# Shaping a nanobody against Alba

The target is the DNA/RNA-binding protein Alba.

Target sequence: MPEDNVIFVGNKPVMNYVLAAVTQFNEGAKEVTIKARGRAISRAVDTAEVVRHRFLTDVEIDRIQISTEELASEKGEKINVSSIEIFLKRPRAATD

Starting nanobody, numbered sequentially rather than by an antibody scheme: QWQLVESGGGLVQAGGSLRLSCTASGFTYRVPVMGWYRQTAGNEREWVAFILGSSLTVYADSVKGRFTISRDNAKNTVYLQMNSLKPEDTAVYYCATLEREGRIVSDVDLYWGQGTPVTVSS

Co-folded model of the target and the binder:
């Protein structure tokens, strides 16, 4: 399902995004995607690392996609911004 | 309308203990995240502890080993047991939860109670 379990990282404290991601995993999500643009990219990386290291140590980074997106400024100018998608997954529990 | 109601604050001597509680009411869903922030005068609120689901807990480094967060499984009530209190724990303590709208999270806001003041005297 596209865009299910997606967290868009903006200017709020990292903990807000961490709590949102962990909540989705605790409700049964197997994958959560963290997305950010521009200066929020650092915060998105921080979010993923805090989730994995302080909350859910069994969560892995499945893949990371970086790209350039073309956006319109408030003045109508086309601008290019860097973007990131960090795909987190929770592997199935091991059996015998 | 939902609300968060805190209780348990007060004045205590250093080394003492307090137990805070917070009940979330009026939610149409089971509240998946509850926790505590604190604020001293002139500073931003800082997170203290959260419990996610029934048993996943996380603590700020400054309170690890002294504070314990727990949850009543039968209700949307969270507790913060504060032991070995220090004067630097003096703050207004706020119960907090995440607002949730759908499966796409683009407005991650914390909702707050009214706060319960805690004063730890030396």
């Amino acid at each position: 399902m596209p865009e299910d379990n997606v967290i868009f990282v903006g200017n709020k404290p990292v903990m807000n995004y961490v709590l949102a991601a962990v909540t989705q995993f605790n409700e049964g999500a197997k994958e959560v995607t963290i997305k950010a643009r521009g200066r929020a990219i650092s915060r998105a990386v921080d979010t993923a690392e805090v989730v994995r290291h302080r909350f859910l140590t069994d969560v892995e980074i499945d893949r990371i996609q970086i790209s350039t997106e073309e956006l319109a400024s408030e003045k109508g100018e086309k601008i290019n911004v860097s973007s990131i998608e960090i795909f987190l997954k929770r592997p199935r529990a091991a059996t015998d | 309308q939902w609300q968060l109601v805190e209780s348990g604050g007060g004045l205590v001597q250093a080394g003492g203990s307090l137990r805070l509680s917070c009940t979330a009411s009026g939610f149409t869903y089971r509240v998946p995240v509850m926790g505590w922030y604190r604020q001293t005068a002139g500073n931003e609120r800082e997170w203290v502890a959260f419990i996610l689901g029934s048993s996943l807990t996380v603590y700020a480094d400054s309170v690890k080993g002294r504070f314990t967060i727990s949850r009543d499984n039968a209700k949307n009530t969270v507790y913060l047991q504060m032991n070995s209190l220090k004067p630097e724990d003096t703050a207004v303590y706020y119960c907090a939860t995440l607002e949730r709208e759908g499966r796409i999270v683009s407005d991650v806001d914390l909702y707050w109670g009214q706060g319960t003041p805690v004063t730890v005297s030396s």

Nothing here has been assayed: all structures and effects on binding are a model's predictions.

## The CDR2 and CDR3 contacts

What does V58→F + R103→A do to the starting nanobody, our current lead? Binder V58 rests against target F55, while binder R103 forms a salt bridge with target D4 and backbone hydrogen bonds with N5 and Q24.

Predicted binding is about the same, so neither change is kept. F58 reaches Alba's V22 as well as F55, and A103 only grazes D4. Either the arginine is dispensable or the added packing offsets its loss.

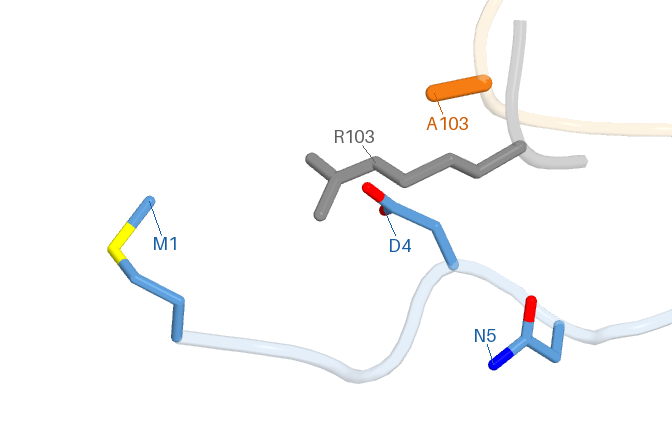
R103→A near target M1, D4 and N5, with the old side chain gray, the new one orange and target residues blue. Each close-up shows one of several predicted models, with close polar atoms joined by dashes; the discussion ignores those that don't recur across predictions.

Can V58→S put a small hydroxyl where valine meets target F55?

The mutant underperforms in silico. It has no reliable modelled pose, but serine probably offers the aromatic ring too little nonpolar surface.

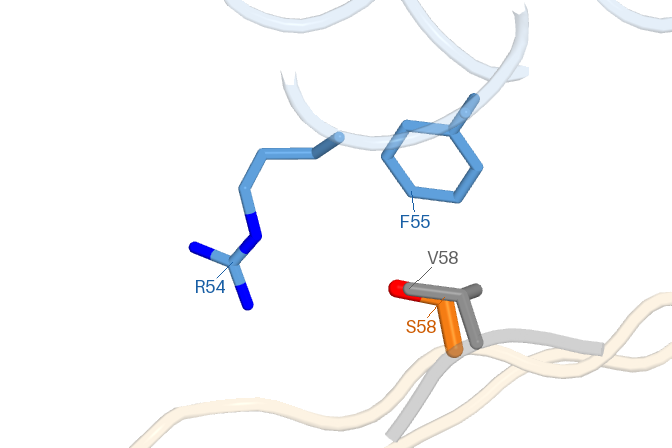
V58→S beside target R54 and F55.

How about V58→A + R103→A, trimming the side chains that touch target F55 and D4?

This pair is predicted to diminish binding, and its placement is uncertain. It differs from the first mutant only at position 58, so alanine serves less well there than phenylalanine, presumably because it covers less of Alba's F55.

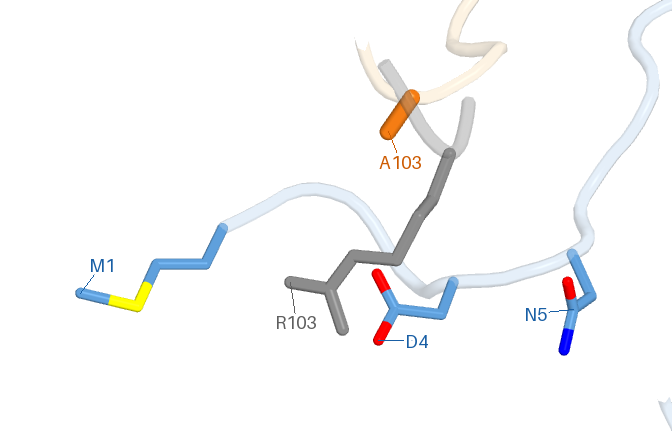
R103→A with target M1, D4 and N5.

Do the shapes of two CDR3 side chains matter, as in I104→L + V108→L? I104 touches target E3 and F8. V108 lies against target N16, Y17 and A20, and its backbone bonds to K12 and N16.

The mutant ties with the current lead in silico. L104 has no lasting contact, while L108 retains Alba's Y17, A20 and the N16 bond, which may be enough.

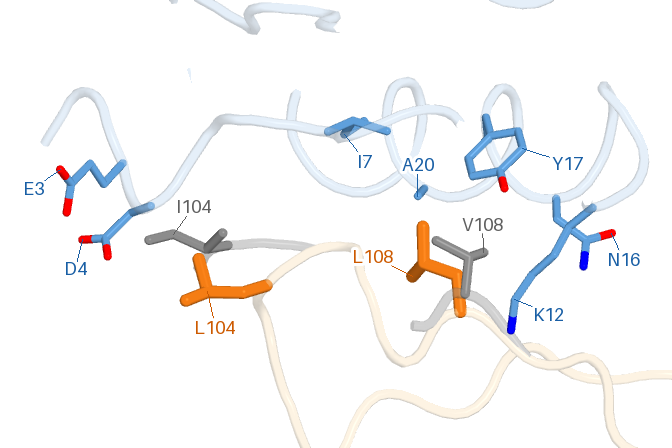
I104→L + V108→L among target E3, D4, I7, K12, N16, Y17 and A20.

What if D107→R reverses the charge of a residue that only brushes target K12?

Predicted binding hardly moves. R107 finds no steady partner, and binder V108 trades packing against target A20 for K12. The aspartate's charge seems to contribute little in this pose.

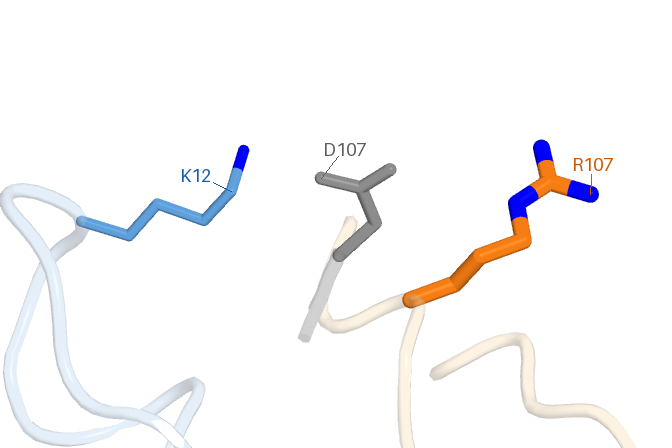
D107→R near target K12.

How does L52→E + V58→N fare, given that L52 touches target V22 and both old residues touch F55?

It underperforms badly in silico, with no dependable pose. A charge and an amide are probably costly to bury against this hydrophobic patch, though we cannot divide the loss between them.

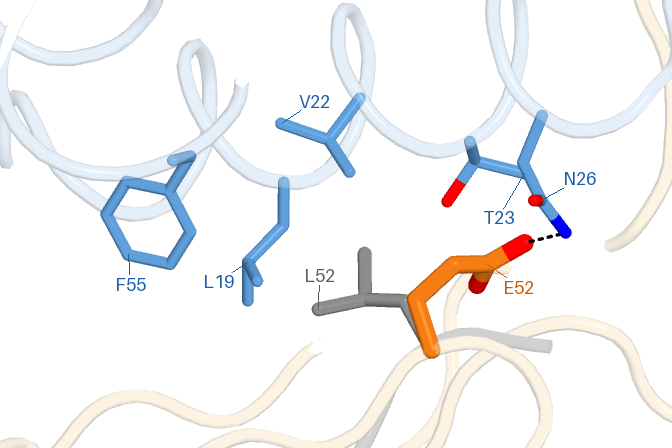
L52→E with target L19, V22, T23, N26 and F55.

And R103→Y + V108→D, which replaces the arginine paired with target D4 and the valine against N16, Y17 and A20?

The pair is predicted to diminish binding sharply, and no trustworthy pose emerges. Burying aspartate against Alba's helix is a plausible cause, but neither change is tested alone.

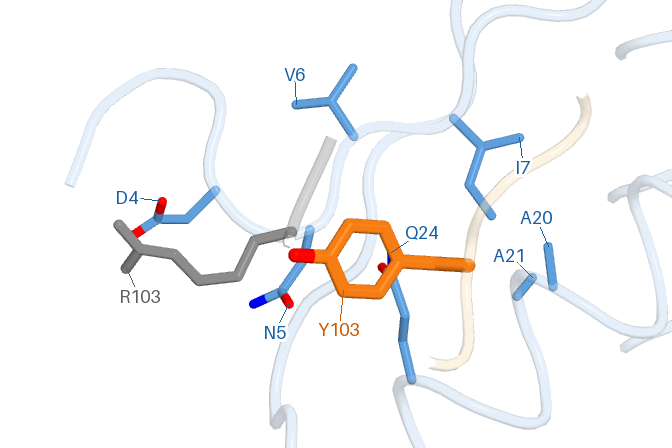
R103→Y, laid onto the current lead's pose, with target D4, N5, V6, I7, A20, A21 and Q24.

## Along Alba's helix and strand

What follows from V33→I + I104→E, where V33 in CDR1 touches target T23 and I104 touches target E3 and F8?

The computed result is a draw, and the starting design remains the current lead. I33 shifts to Alba's L19, while E104 holds no contact. Position 104 may be exposed enough to leave a charge in water.

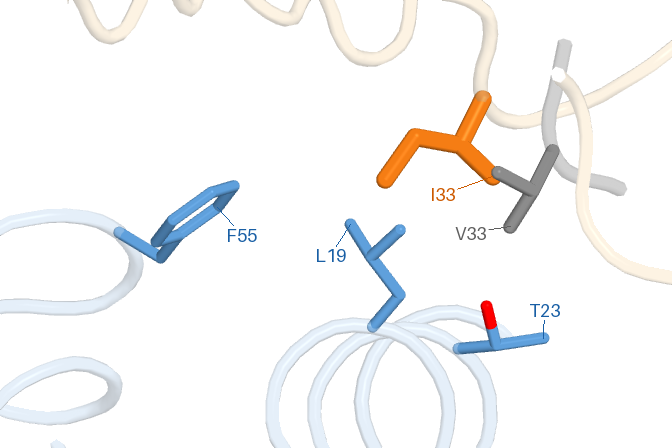
V33→I beside target L19, T23 and F55.

What happens when V108→P puts a ring into the loop, at the valine touching target N16, Y17 and A20?

It is predicted to boost binding and becomes the current lead. P108 keeps the backbone bond to Alba's N16 and packs against N16 and Y17. Next door, binder D107 gains backbone bonds to target F8 and K12. Proline restricts the backbone, likely holding CDR3 in a shape that pairs with Alba's strand.

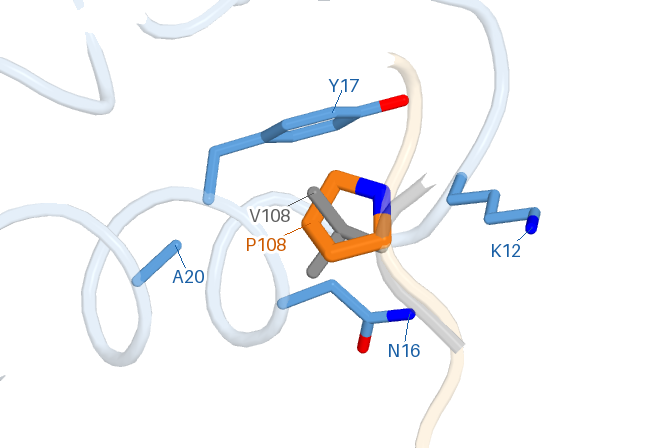
V108→P with target K12, N16, Y17 and A20.

With proline in place, what about V58→Q + I104→F, at the residues touching target F55 and F8 respectively?

This mutant underperforms in silico. Q58 still meets Alba's F55 and bonds to the R54 backbone, F104 moves to target V6, and binder R103 loses its bond to target Q24. Polarity at 58 or bulk at 104 could be responsible.

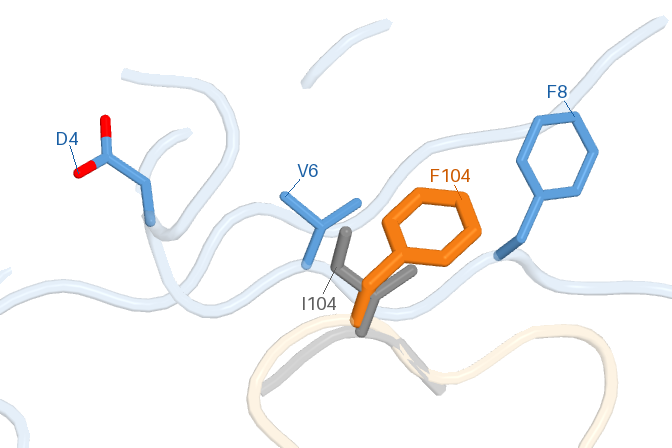
I104→F near target D4, V6 and F8.

Can D109→W exchange a salt bridge with target K12 for a broad aromatic surface?

The swap is predicted to diminish binding. W109 leans on that lysine and binder D107 takes over the salt bridge, but binder G102 and R103 lose backbone bonds to target Q24 and V6. The aspartate may help seat the whole loop.

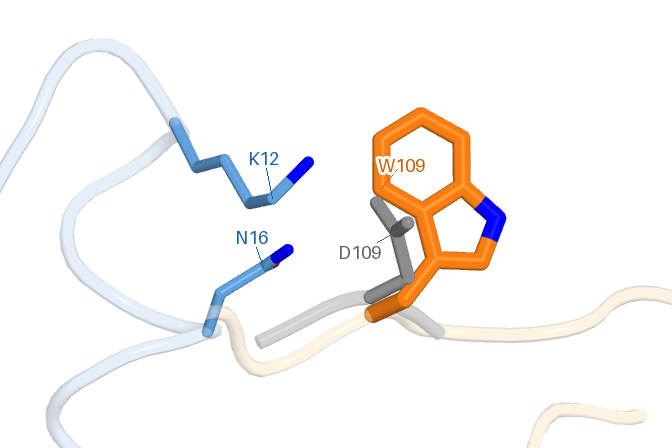
D109→W beside target K12 and N16.

Suppose P108→Q puts a flexible amide where proline meets target N16 and Y17: what then?

The mutant underperforms by a wide margin in silico. Q108 keeps only the backbone bond to Alba's N16, and the loop loses bonds to target V6 and Q24. Since valine and leucine are also tolerated here, losing nonpolar packing probably matters alongside losing rigidity.

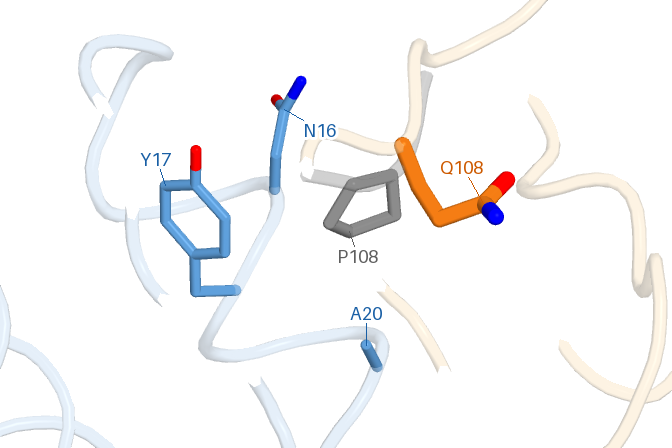
P108→Q with target N16, Y17 and A20.

What would you expect of S54→N + L98→D? Binder S54 has no regular partner, whereas L98 covers target L19 and A20.

Together they are predicted to diminish binding greatly. N54 stays out of contact, and D98 gives up the packing for a hydrogen bond to Alba's T23. A charge beside the nonpolar helix face is the likelier cause, although it is not isolated.

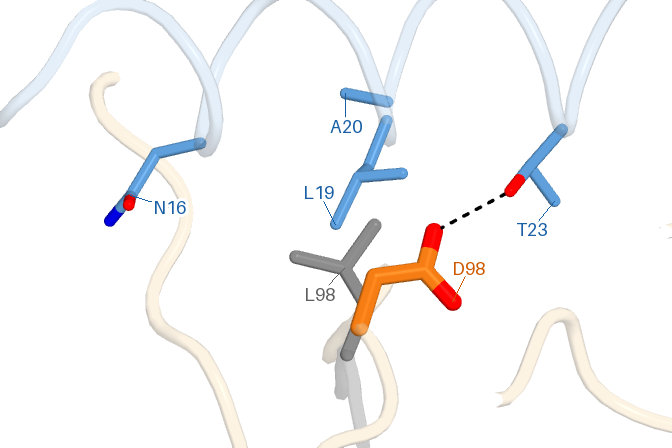
L98→D among target N16, L19, A20 and T23.

Is there room for L110→Y where leucine touches target N16?

The mutant underperforms in silico. Y110 keeps that contact, adds Alba's L19 and bonds to the M15 backbone, so the contacts do not explain the loss.

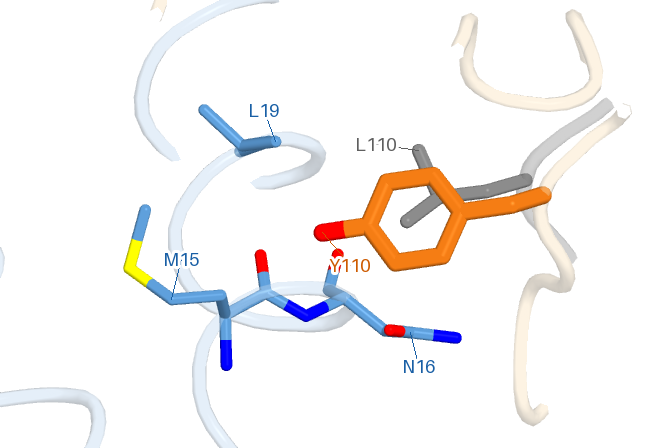
L110→Y near target M15, N16 and L19.

## Around Alba's F55 and F8

What comes of enlarging two residues with L52→F + S106→I? In the current lead, L52 touches target L19, V22 and F55, and S106 just skims target F8.

The mutant outperforms the current lead in silico and replaces it. F52 keeps leucine's partners and adds packing and a backbone bond with Alba's N26, while I106 settles against target F8. Both plausibly bury more nonpolar surface, and either could supply the gain.

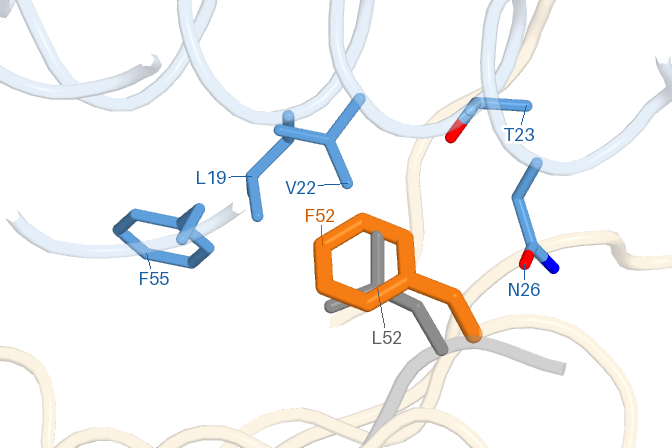
L52→F with target L19, V22, T23, N26 and F55.

Where does F52→S + L110→V take us, shrinking the ring against target L19, V22, N26 and F55 and the leucine against N16?

It is predicted to diminish binding steeply. V110 still touches Alba's N16, but S52 scarcely reaches target N26 and E27. That suggests, without proving, that the uncovered hydrophobic patch is the main cost.

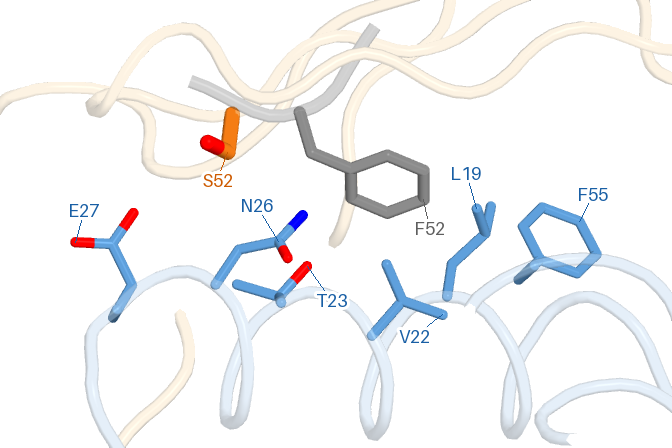
F52→S with target L19, V22, T23, N26, E27 and F55.

## CDR3 near Alba's N-terminus

Does the charge removed by R103→I matter? The arginine now touches target E3 and N5, bonds to the E3 backbone, and uses its own backbone to bond with V6 and Q24.

Predicted binding stays level, and the change is not kept. I103 lies against Alba's D4 and N5 and preserves the V6 and Q24 bonds, which apparently need no particular side chain.

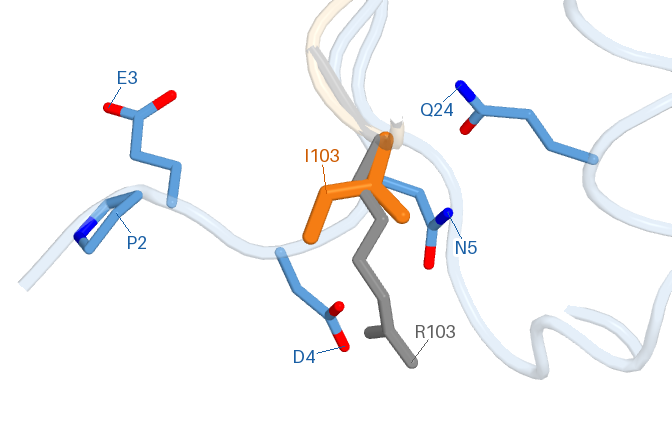
R103→I near target P2, E3, D4, N5 and Q24.

What of L98→Q + R103→Y, replacing the leucine over target L19 and A20 along with that same arginine?

This pair is predicted to boost binding and gives us a new current lead. Q98 hydrogen-bonds to the backbone of Alba's N16 and A20. Y103 packs against target N5 and Q24 and keeps the V6 and Q24 bonds.

Glutamine, neutral and longer than aspartate, may satisfy its polar groups without burying a charge, though the credit cannot be split. Tyrosine's presence here also points toward V108→D as the trouble in their earlier pairing.

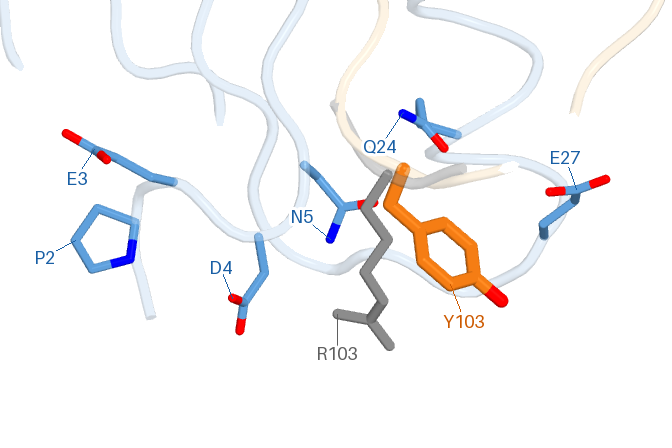
R103→Y with target P2, E3, D4, N5, Q24 and E27.

How does P32→S + Y103→T compare, when P32 touches target T23 and Y103 touches target N5 and Q24?

It comes out about even in silico and is not carried forward. S32 nearly loses Alba's T23, while T103 keeps the backbone bonds and adds a bond to the target D4 backbone. Binder R100 gains a salt bridge with target E27, so small gains and losses may cancel.

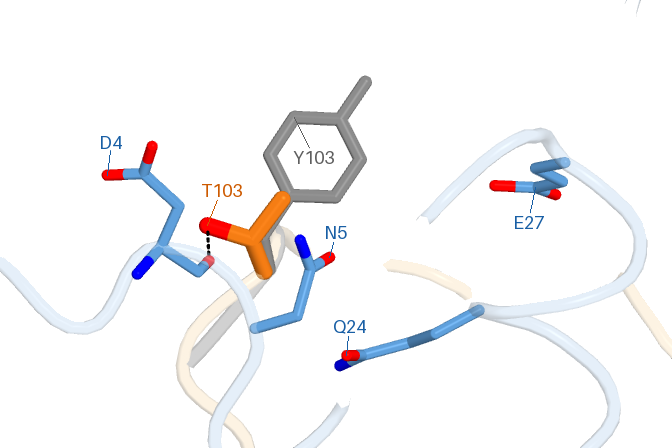
Y103→T beside target D4, N5, Q24 and E27.

## The whole interface

The best design carries L52→F + L98→Q + R103→Y + S106→I + V108→P. It far outperforms the start in silico, with a confidently modelled interface.

Its sequence: QWQLVESGGGLVQAGGSLRLSCTASGFTYRVPVMGWYRQTAGNEREWVAFIFGSSLTVYADSVKGRFTISRDNAKNTVYLQMNSLKPEDTAVYYCATQEREGYIVIDPDLYWGQGTPVTVSS

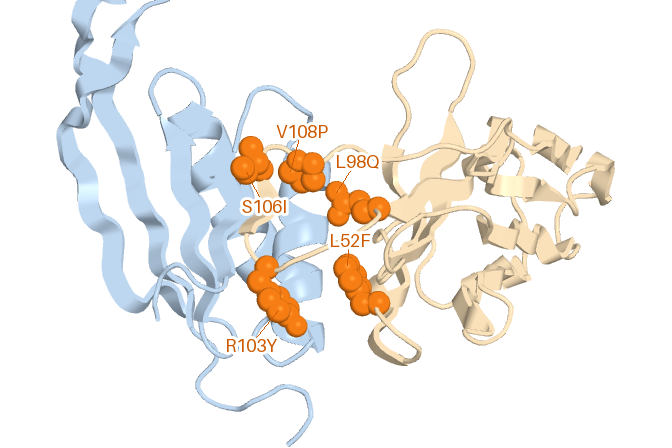
The final complex, with Alba pale blue, the nanobody pale orange and side chains that differ from the start as orange spheres.

So what does Alba want from a binder? The predictions favor hydrophobic cover for its M15, L19, V22 and F55, supplied by binder W47, F50, a large nonpolar residue at 52, and valine or phenylalanine at 58.

They also favor a CDR3 whose backbone, at 103, 105 and 107, pairs with Alba's strand at V6 and F8. Proline at binder 108 is the one gain traced to a single change. Isoleucine at 106 and glutamine at 98 each belong to a favored pair, while aspartate at 109, facing target K12, and leucine at 110 are worth keeping. Position 103 accepts varied side chains.

The things to avoid, by these predictions, are small or polar residues at binder 52 and 58, polar or charged ones at 108, probably an acid at 98, and bulky aromatics at 109 and 110, even where they add contacts.